Minibinder design against a Neolewinella beta-hydroxyacyl-ACP dehydratase

The target was a beta-hydroxyacyl-ACP dehydratase from Neolewinella, possibly a single domain of it. Its site spanned short helices, strands and the loops between them.

Target sequence: MHFINTLFTVKSQTLSAAGGNFLLAINAAHPIYRGHFPDNPITPGVCSLEIITQLAAAHYSGLEKPVEVESIKYLGFVNPLQTPEVTVEISISNLGGEDWRLRGTLSADQKPAVKMVAKYRVTSPTVNLKYHD

Starting binder, 63 residues: MSELDRLLEELEAAKTPEERARAYRKLIRELAKEFGGKLSEEMIEEGVAQYLNAMNASDYPFR

Co-folded model of the target and the binder:
């Protein structure tokens, strides 16, 4: 989705075959915040879910679309005026055969705000870190 | 103009807490479509409720 890439910008990342850590800047001027009072914009939790899955899709072959979202937890609010940068940690594990699990956490000020667990079916023999140069 | 663009314009145009809540519910549901039906109705409604509670808190400090 074009929309989510205008809301979050990756500032730095560390990637491995088993997952990654991402530092994201939040665009506090994004249209999604214009309906809030000026002092208290809140990032919708579904946007946090979307950036988690999009980071997995962008960096790991076969993780373009989950076959199941197993759980979500909304643990706190994200206000980009208070926390203009957030972190995402993802981990990827094989469940056996073609079944893989993504675990993702978006954290503000080192406190988890949103967590998700999703399942993928991957027909290639491994989930591989994508190389983009 | 995409549906998300139209919903964002509706959100920006909202003048009351009730109008804002309606616009945000539509927006959250539209965003959830990115998951291709893999977010259950319960998961979508939890996300709507999470957001609406945040909006109520910002409208009145002790609500």
């Amino acid at each position: 989705m074009h929309f989510i890439n205008t809301l979050f910008t990756v500032k730095s990342q560390t990637l491995s075959a088993a997952g990654g850590n991402f530092l994201l800047a939040i665009n506090a001027a994004h249209p999604i915040y214009r309906g809030h009072f000026p002092d208290n914009p809140i990032t919708p939790g579904v946007c946090s879910l979307e950036i988690i899955t999009q980071l997995a899709a962008a960096h790991y072959s076969g993780l373009e679309k989950p076959v199941e979202v197993e759980s979500i937890k909304y643990l706190g609010f994200v206000n980009p005026l208070q926390t203009p940068e957030v972190t995402v940690e993802i981990s990827i594990s094989n469940l056996g055969g073609e079944d893989w699990r993504l675990r993702g956490t978006l954290s503000a000020d080192q406190k988890p705000a949103v967590k998700m667990v999703a399942k993928y079916r991957v027909t290639s023999p491994t989930v591989n870190l994508k190389y983009h140069d | 103009m995409s549906e998300l663009d139209r919903l964002l314009e509706e959100l920006e145009a909202a003048k009351t807490p009730e109008e804002r809540a309606r616009a945000y519910r539509k927006l959250i549901r539209e965003l959830a479509k990115e998951f291709g039906g893999k977010l259950s109705e319960e998961m979508i409604e939890e996300g709507v409720a999470q957001y609406l509670n945040a909006m109520n808190a910002s409208d009145y400090p002790f609500r």

The binder's first helix lay by target P31, I32 and R34, its second by V46, L49 and E50, and its third by I72, Y74 and F77. Each trial applied swaps to the best design so far, the current lead. All structures, and all gains, losses and ties, were computed rather than measured.

Trial 1. Scoring L to I at position 31, L to Q at position 39 and D to K at position 59 suggested poorer binding. In helix 2, I31 kept leucine's contacts with target F3 and V46 and added M1. The loop residue Q39 hydrogen-bonded to the backbone of target V67 but gave up target L49, and K59 found no steady partner. Losing a nonpolar contact at 39 may have hurt, though no swap was isolated.

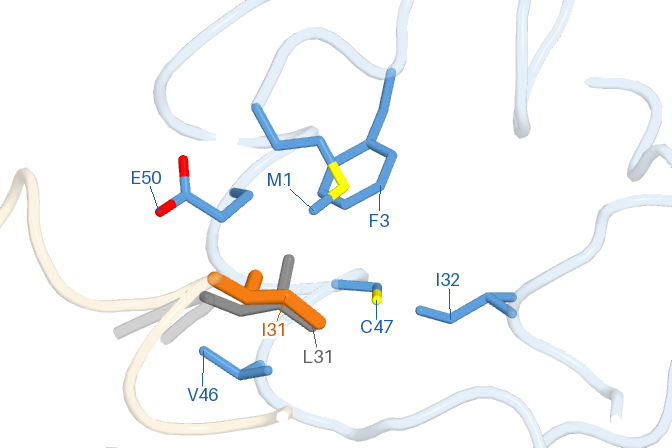
L to I at position 31 near target M1, F3 and V46, with the old side chain gray, the new one orange and target residues blue. These views use one predicted model apiece and draw its polar contacts as dashes; the text counts only contacts that most of the models share.

Trial 2. According to the prediction, the variant with R to I at position 20 bound far worse than the current lead. The binder's R20, in helix 2, had only grazed target G35, and the variant could not be placed with confidence. So faint a contact did not explain the loss. A nonpolar, beta-branched residue may have suited this part of the helix poorly.

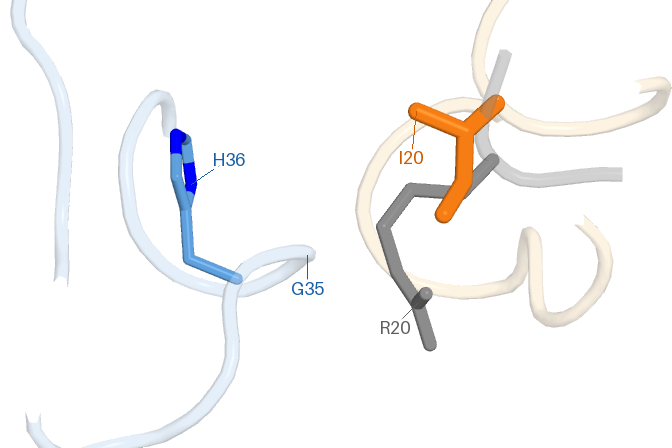
R to I at position 20, with the variant laid onto the earlier pose beside target G35 and H36.

Trial 3. A to V at position 54 with D to L at position 59 seemed to diminish predicted affinity greatly. In helix 3, A54 had rested on target F77, and V54 also reached F37 and I42. L59, like the aspartate, only brushed target F37. The binder's Y51 lost its hydrogen bond and packing with target H36, so the bulkier valine may have displaced a neighbor while adding contacts of its own.

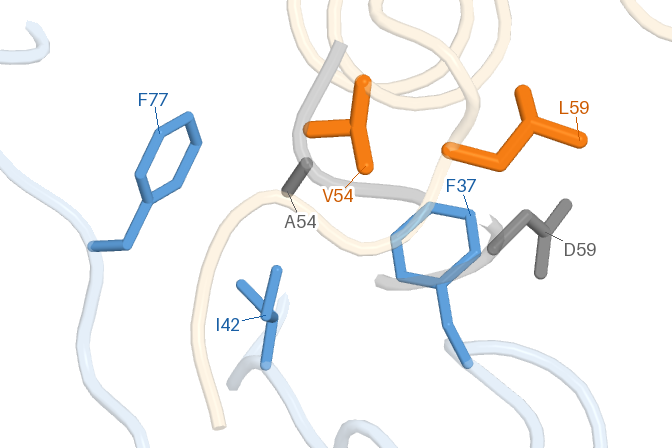
A to V at position 54 and D to L at position 59, with target F37, I42 and F77.

Trial 4. Predicted affinity after L to Y at position 27 and K to I at position 38: reduced. The binder's L27 had sat against target I32 and its K38 against V67. Neither replacement made more than glancing contact, Y27 with target F3 and I32, and I38 with K65 and P66. The pose shifted and the binder's L4 left target F3, suggesting that one or both new shapes fitted badly.

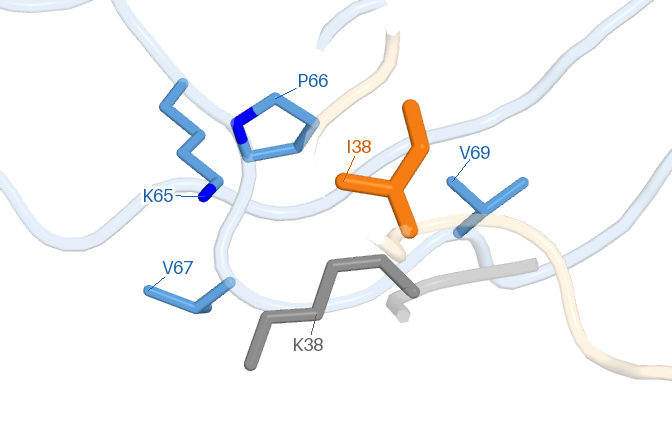
K to I at position 38, with target K65, P66, V67 and V69.

Trial 5. Scoring I to L at position 28, L to A at position 31 and K to L at position 38 suggested much poorer binding. In the binder, L28 kept target P44 but lost V46, while A31 lost F3 and hardly reached V46. L38 spread across target P66, V67 and E68. The likeliest cost was the thinner nonpolar cover that helix 2 now gave target V46.

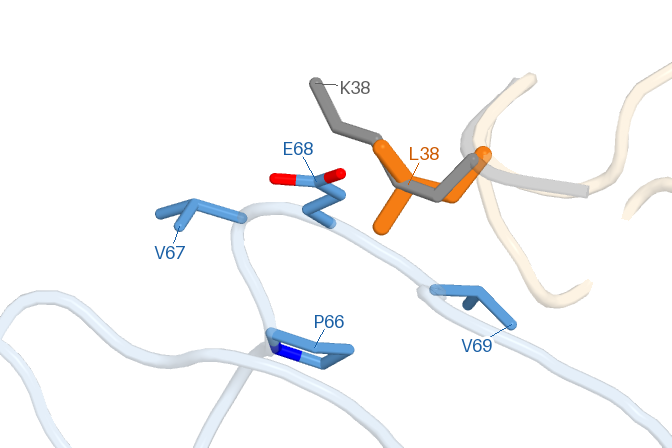
K to L at position 38, with target P66, V67, E68 and V69.

Trial 6. According to the prediction, the variant with E to Q at position 34, L to Q at position 39 and Y to P at position 51 bound far worse. Q34 removed a like-charge pairing with target E50, but also the packing there. Q39 gave up target L49 and a firm hold on V69. P51 traded tyrosine's contacts with target H36 and I42 for F77, and the pose moved. Proline lacks a backbone NH and may have distorted helix 3.

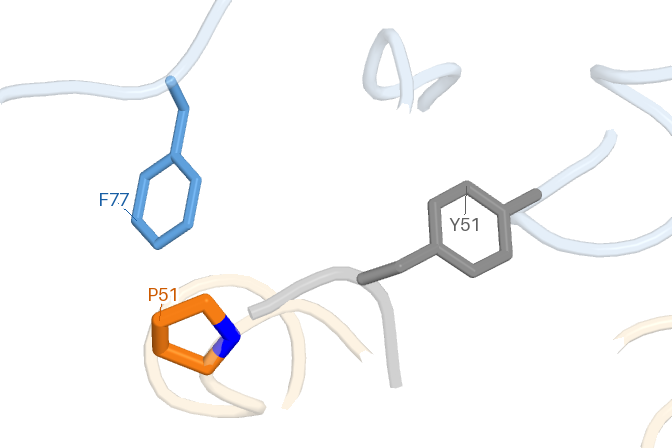
Y to P at position 51 near target F77, with the old binder laid onto the new pose.

Trial 7. Y to F at position 24, E to W at position 46 and D to M at position 59 seemed to diminish predicted affinity sharply. The binder's E46 had lain against target Y74, while Y24 and D59 had only skimmed target P44 and F37. No reliable pose emerged. A bulky tryptophan could have crowded Y74, but there were no new contacts to confirm it.

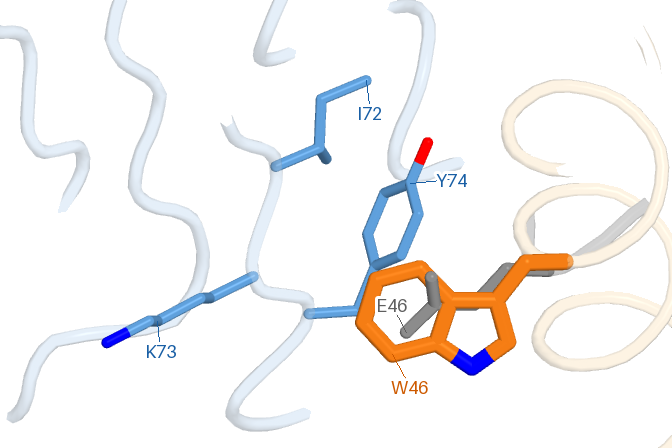
E to W at position 46, with target I72, K73 and Y74.

Trial 8. Predicted affinity after E to A at position 46: reduced. In helix 3, alanine still touched target Y74 as glutamate had, so the contacts did not account for the drop. Glutamate's length or charge may have contributed something that a methyl group could not.

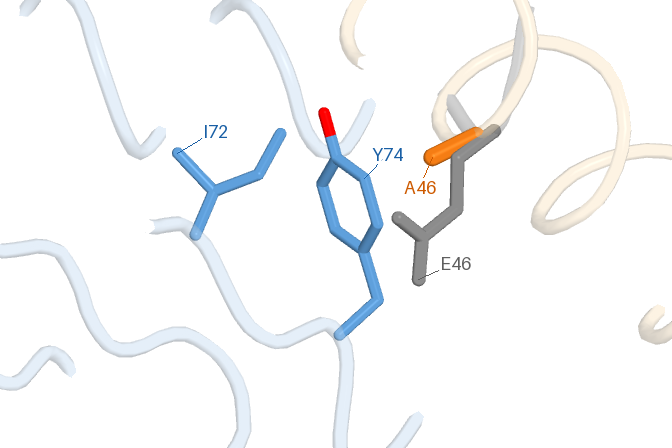
E to A at position 46, with target I72 and Y74.

Trial 9. Scoring D to I at position 59 suggested essentially unchanged binding. In the binder's tail, isoleucine settled against target F37, which aspartate had barely reached, and the binder's Q50 gained a hydrogen bond to the backbone of target G76. Contacts made by a presumably mobile tail may have been worth little. The current lead stayed as it was.

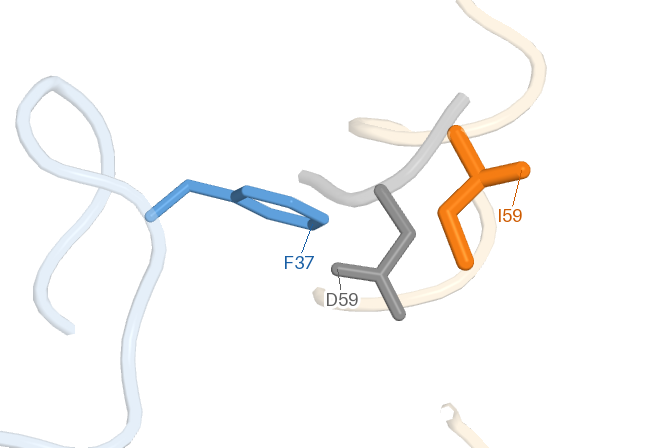
D to I at position 59, with target F37.

Trial 10. According to the prediction, the variant with G to L at position 37 bound better than the current lead. Glycine, in the loop after helix 2, had made no steady contact, whereas leucine lightly touched target V46, L49, E50 and T53. The binder's F35 gained target F3, and its E34 no longer sat close to the like-charged E50. Leucine probably filled spare room and helped reseat helix 2. This variant became the current lead.

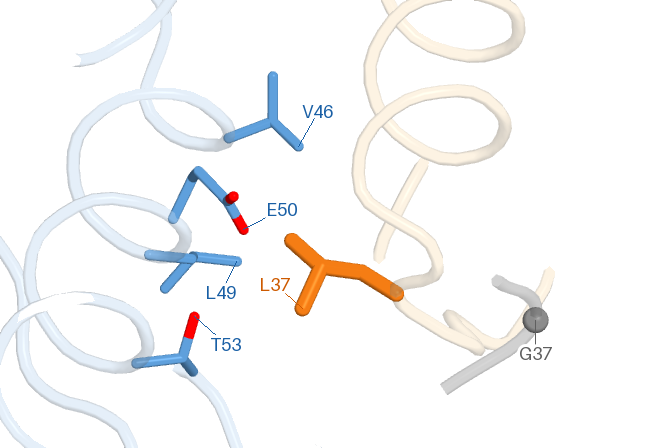
G to L at position 37 near target V46, L49, E50 and T53, with the old binder laid onto the new pose.

Trial 11. F to M at position 35 seemed to diminish predicted affinity greatly. At the end of helix 2, phenylalanine had nestled among target F3, V46, C47 and E50, and methionine retained only E50. The binder's L39 also lost target L49. As a lone swap, this implied that the hollow needed a broad, rigid ring more than a flexible nonpolar chain.

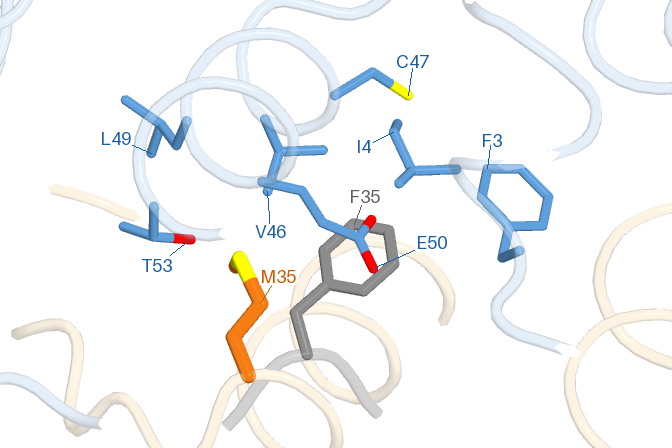
F to M at position 35, with target F3, V46, C47 and E50.

Trial 12. Predicted affinity after E to I at position 12 and G to L at position 36: reduced. In helix 1, I12 lay against target R34 and G35 but could not form glutamate's salt bridge with R34. L36 pressed on target K65, while the binder's L31 lost target I32 and its L39 lost L49. Either the missing charge or the stiffer loop could have been responsible.

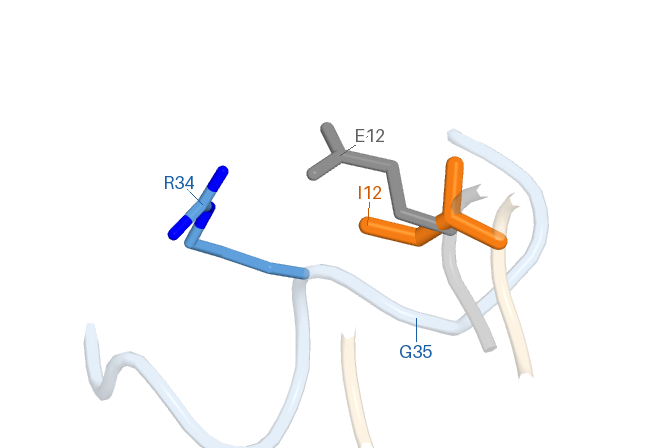
E to I at position 12, with target R34 and G35.

Trial 13. Scoring E to I at position 9, M to Q at position 43 and Q to F at position 50 suggested better binding. I9 gave up a salt bridge with target R34. In helix 3, Q43 kept methionine's contact with target I72 and hydrogen-bonded to the backbone of V69, as an amide can along an exposed strand edge. F50 lost glutamine's hydrogen bond to target G76 but covered Y74, L75, G76 and F77. The helix 3 changes plausibly outweighed the lost bonds, and all three swaps entered the current lead.

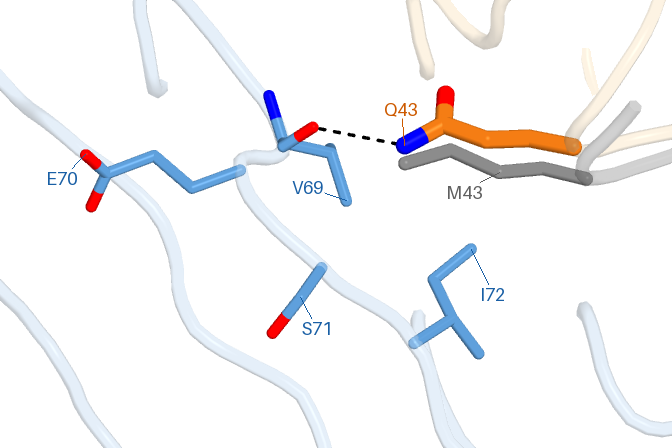
M to Q at position 43, with target V69, E70, S71 and I72.

Trial 14. According to the prediction, the variant with F to I at position 50 bound worse. Isoleucine kept only target Y74, losing L75, G76 and F77, and the binder's L11 and Y24 came away from target H36. This lone swap suggested that the ring's reach mattered beyond being nonpolar.

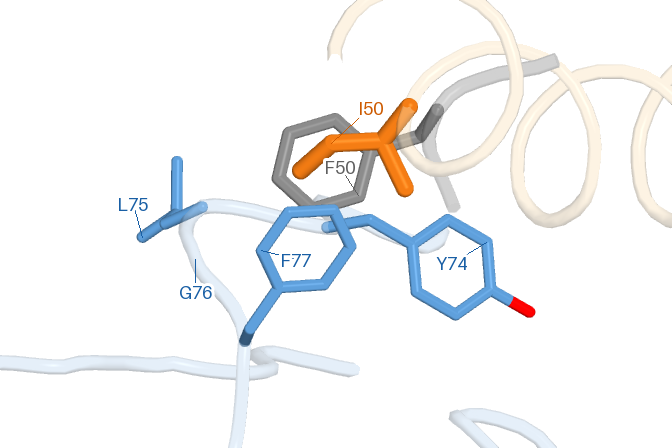
F to I at position 50, with target Y74, L75, G76 and F77.

Trial 15. D to E at position 5 with G to D at position 47 seemed to enhance predicted affinity. Binder position 5 had no steady contact either way. In helix 3, glycine had just grazed target Y74, whereas D47 packed against G45 and Y74 and hydrogen-bonded to the backbone of G45 and V46. Those residues begin a target helix, where free NH groups suit a carboxylate. That made D47 the likelier cause, though it was not tested alone. Both swaps joined the current lead.

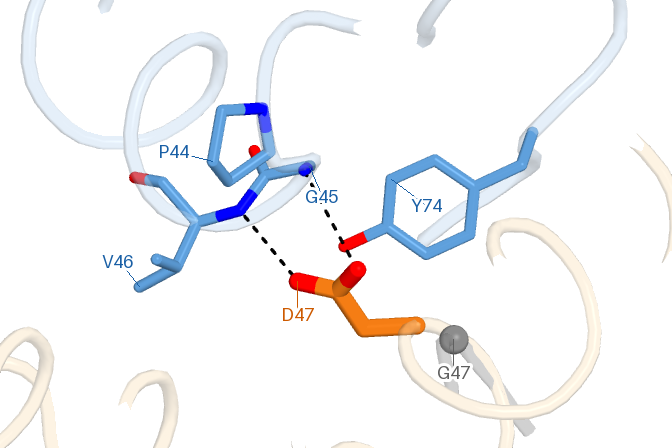
G to D at position 47, with target P44, G45, V46 and Y74.

Trial 16. Predicted affinity after L to I at position 4 and L to K at position 31: reduced. Both binder leucines had rested on target F3, and neither replacement did. K31 still reached target V46, but the binder's F35 lost C47. Uncovering F3 and bringing a charge to a nonpolar patch were both plausible costs.

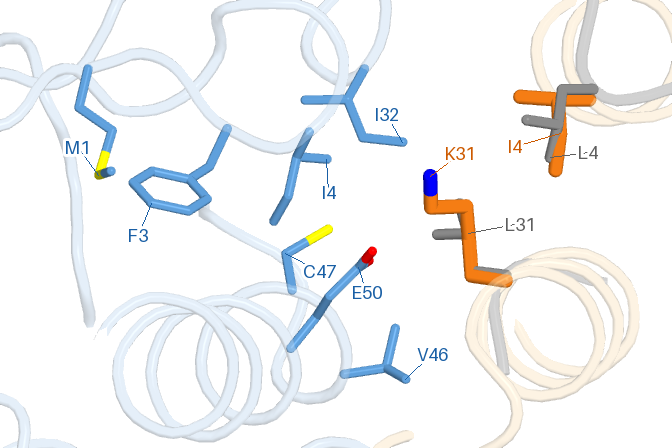
L to I at position 4 and L to K at position 31, with target F3, V46 and C47.

Trial 17. Scoring L to V at position 4 and R to H at position 20 suggested about the same binding. The binder's V4 kept the contact with target F3. H20 brushed target G35, where arginine had brushed F37. Histidine's tolerance here, unlike isoleucine's in trial 2, fitted a preference for a polar residue without beta branching. Neither swap was kept.

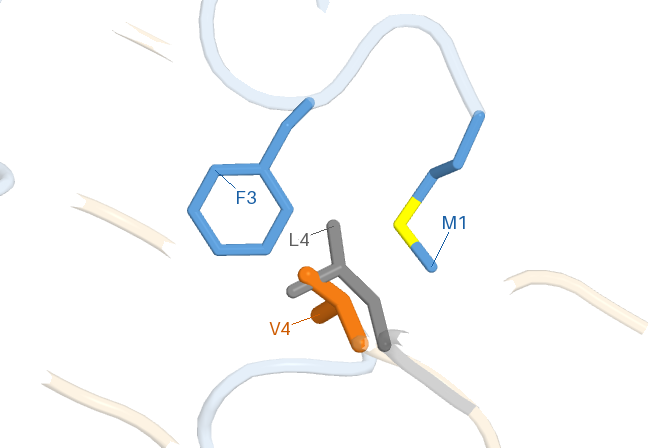
L to V at position 4, with target M1 and F3.

The best design came from trial 15 and carried E5, I9, L37, Q43, D47 and F50. It was predicted to bind far better than the start, with a confidently modelled interface.

Final sequence: MSELERLLIELEAAKTPEERARAYRKLIRELAKEFGLKLSEEQIEEDVAFYLNAMNASDYPFR

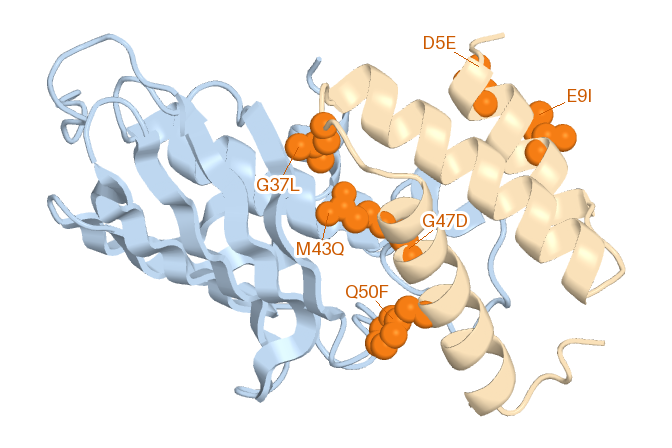
The final complex, with the target pale blue, the binder pale orange and the side chains that differ from the start as orange spheres.

Overall, the predictions favored nonpolar cover of target F3, V46 and L49, and aromatic cover from target Y74 to F77. The clearest evidence was for phenylalanine at binder positions 35 and 50, leucine at 37, and glutamate over alanine at 46. Swaps made in groups also pointed to aliphatic residues at binder positions 28, 31 and 39, and to polar groups aimed at the target's backbone: Q43 at V69, and D47 at G45 and V46. The best design also retained the binder's E12 paired with target R34, Y51 against H36 and a small A54 against F77.

The predictions disfavored replacing either phenylalanine with a non-aromatic chain, and isoleucine at binder position 20. With less certainty, they disfavored a small or charged residue at 31, glutamine at 39, tryptophan at 46, proline at 51 and valine at 54. Extra nonpolar contact at the tail's position 59 brought no predicted gain.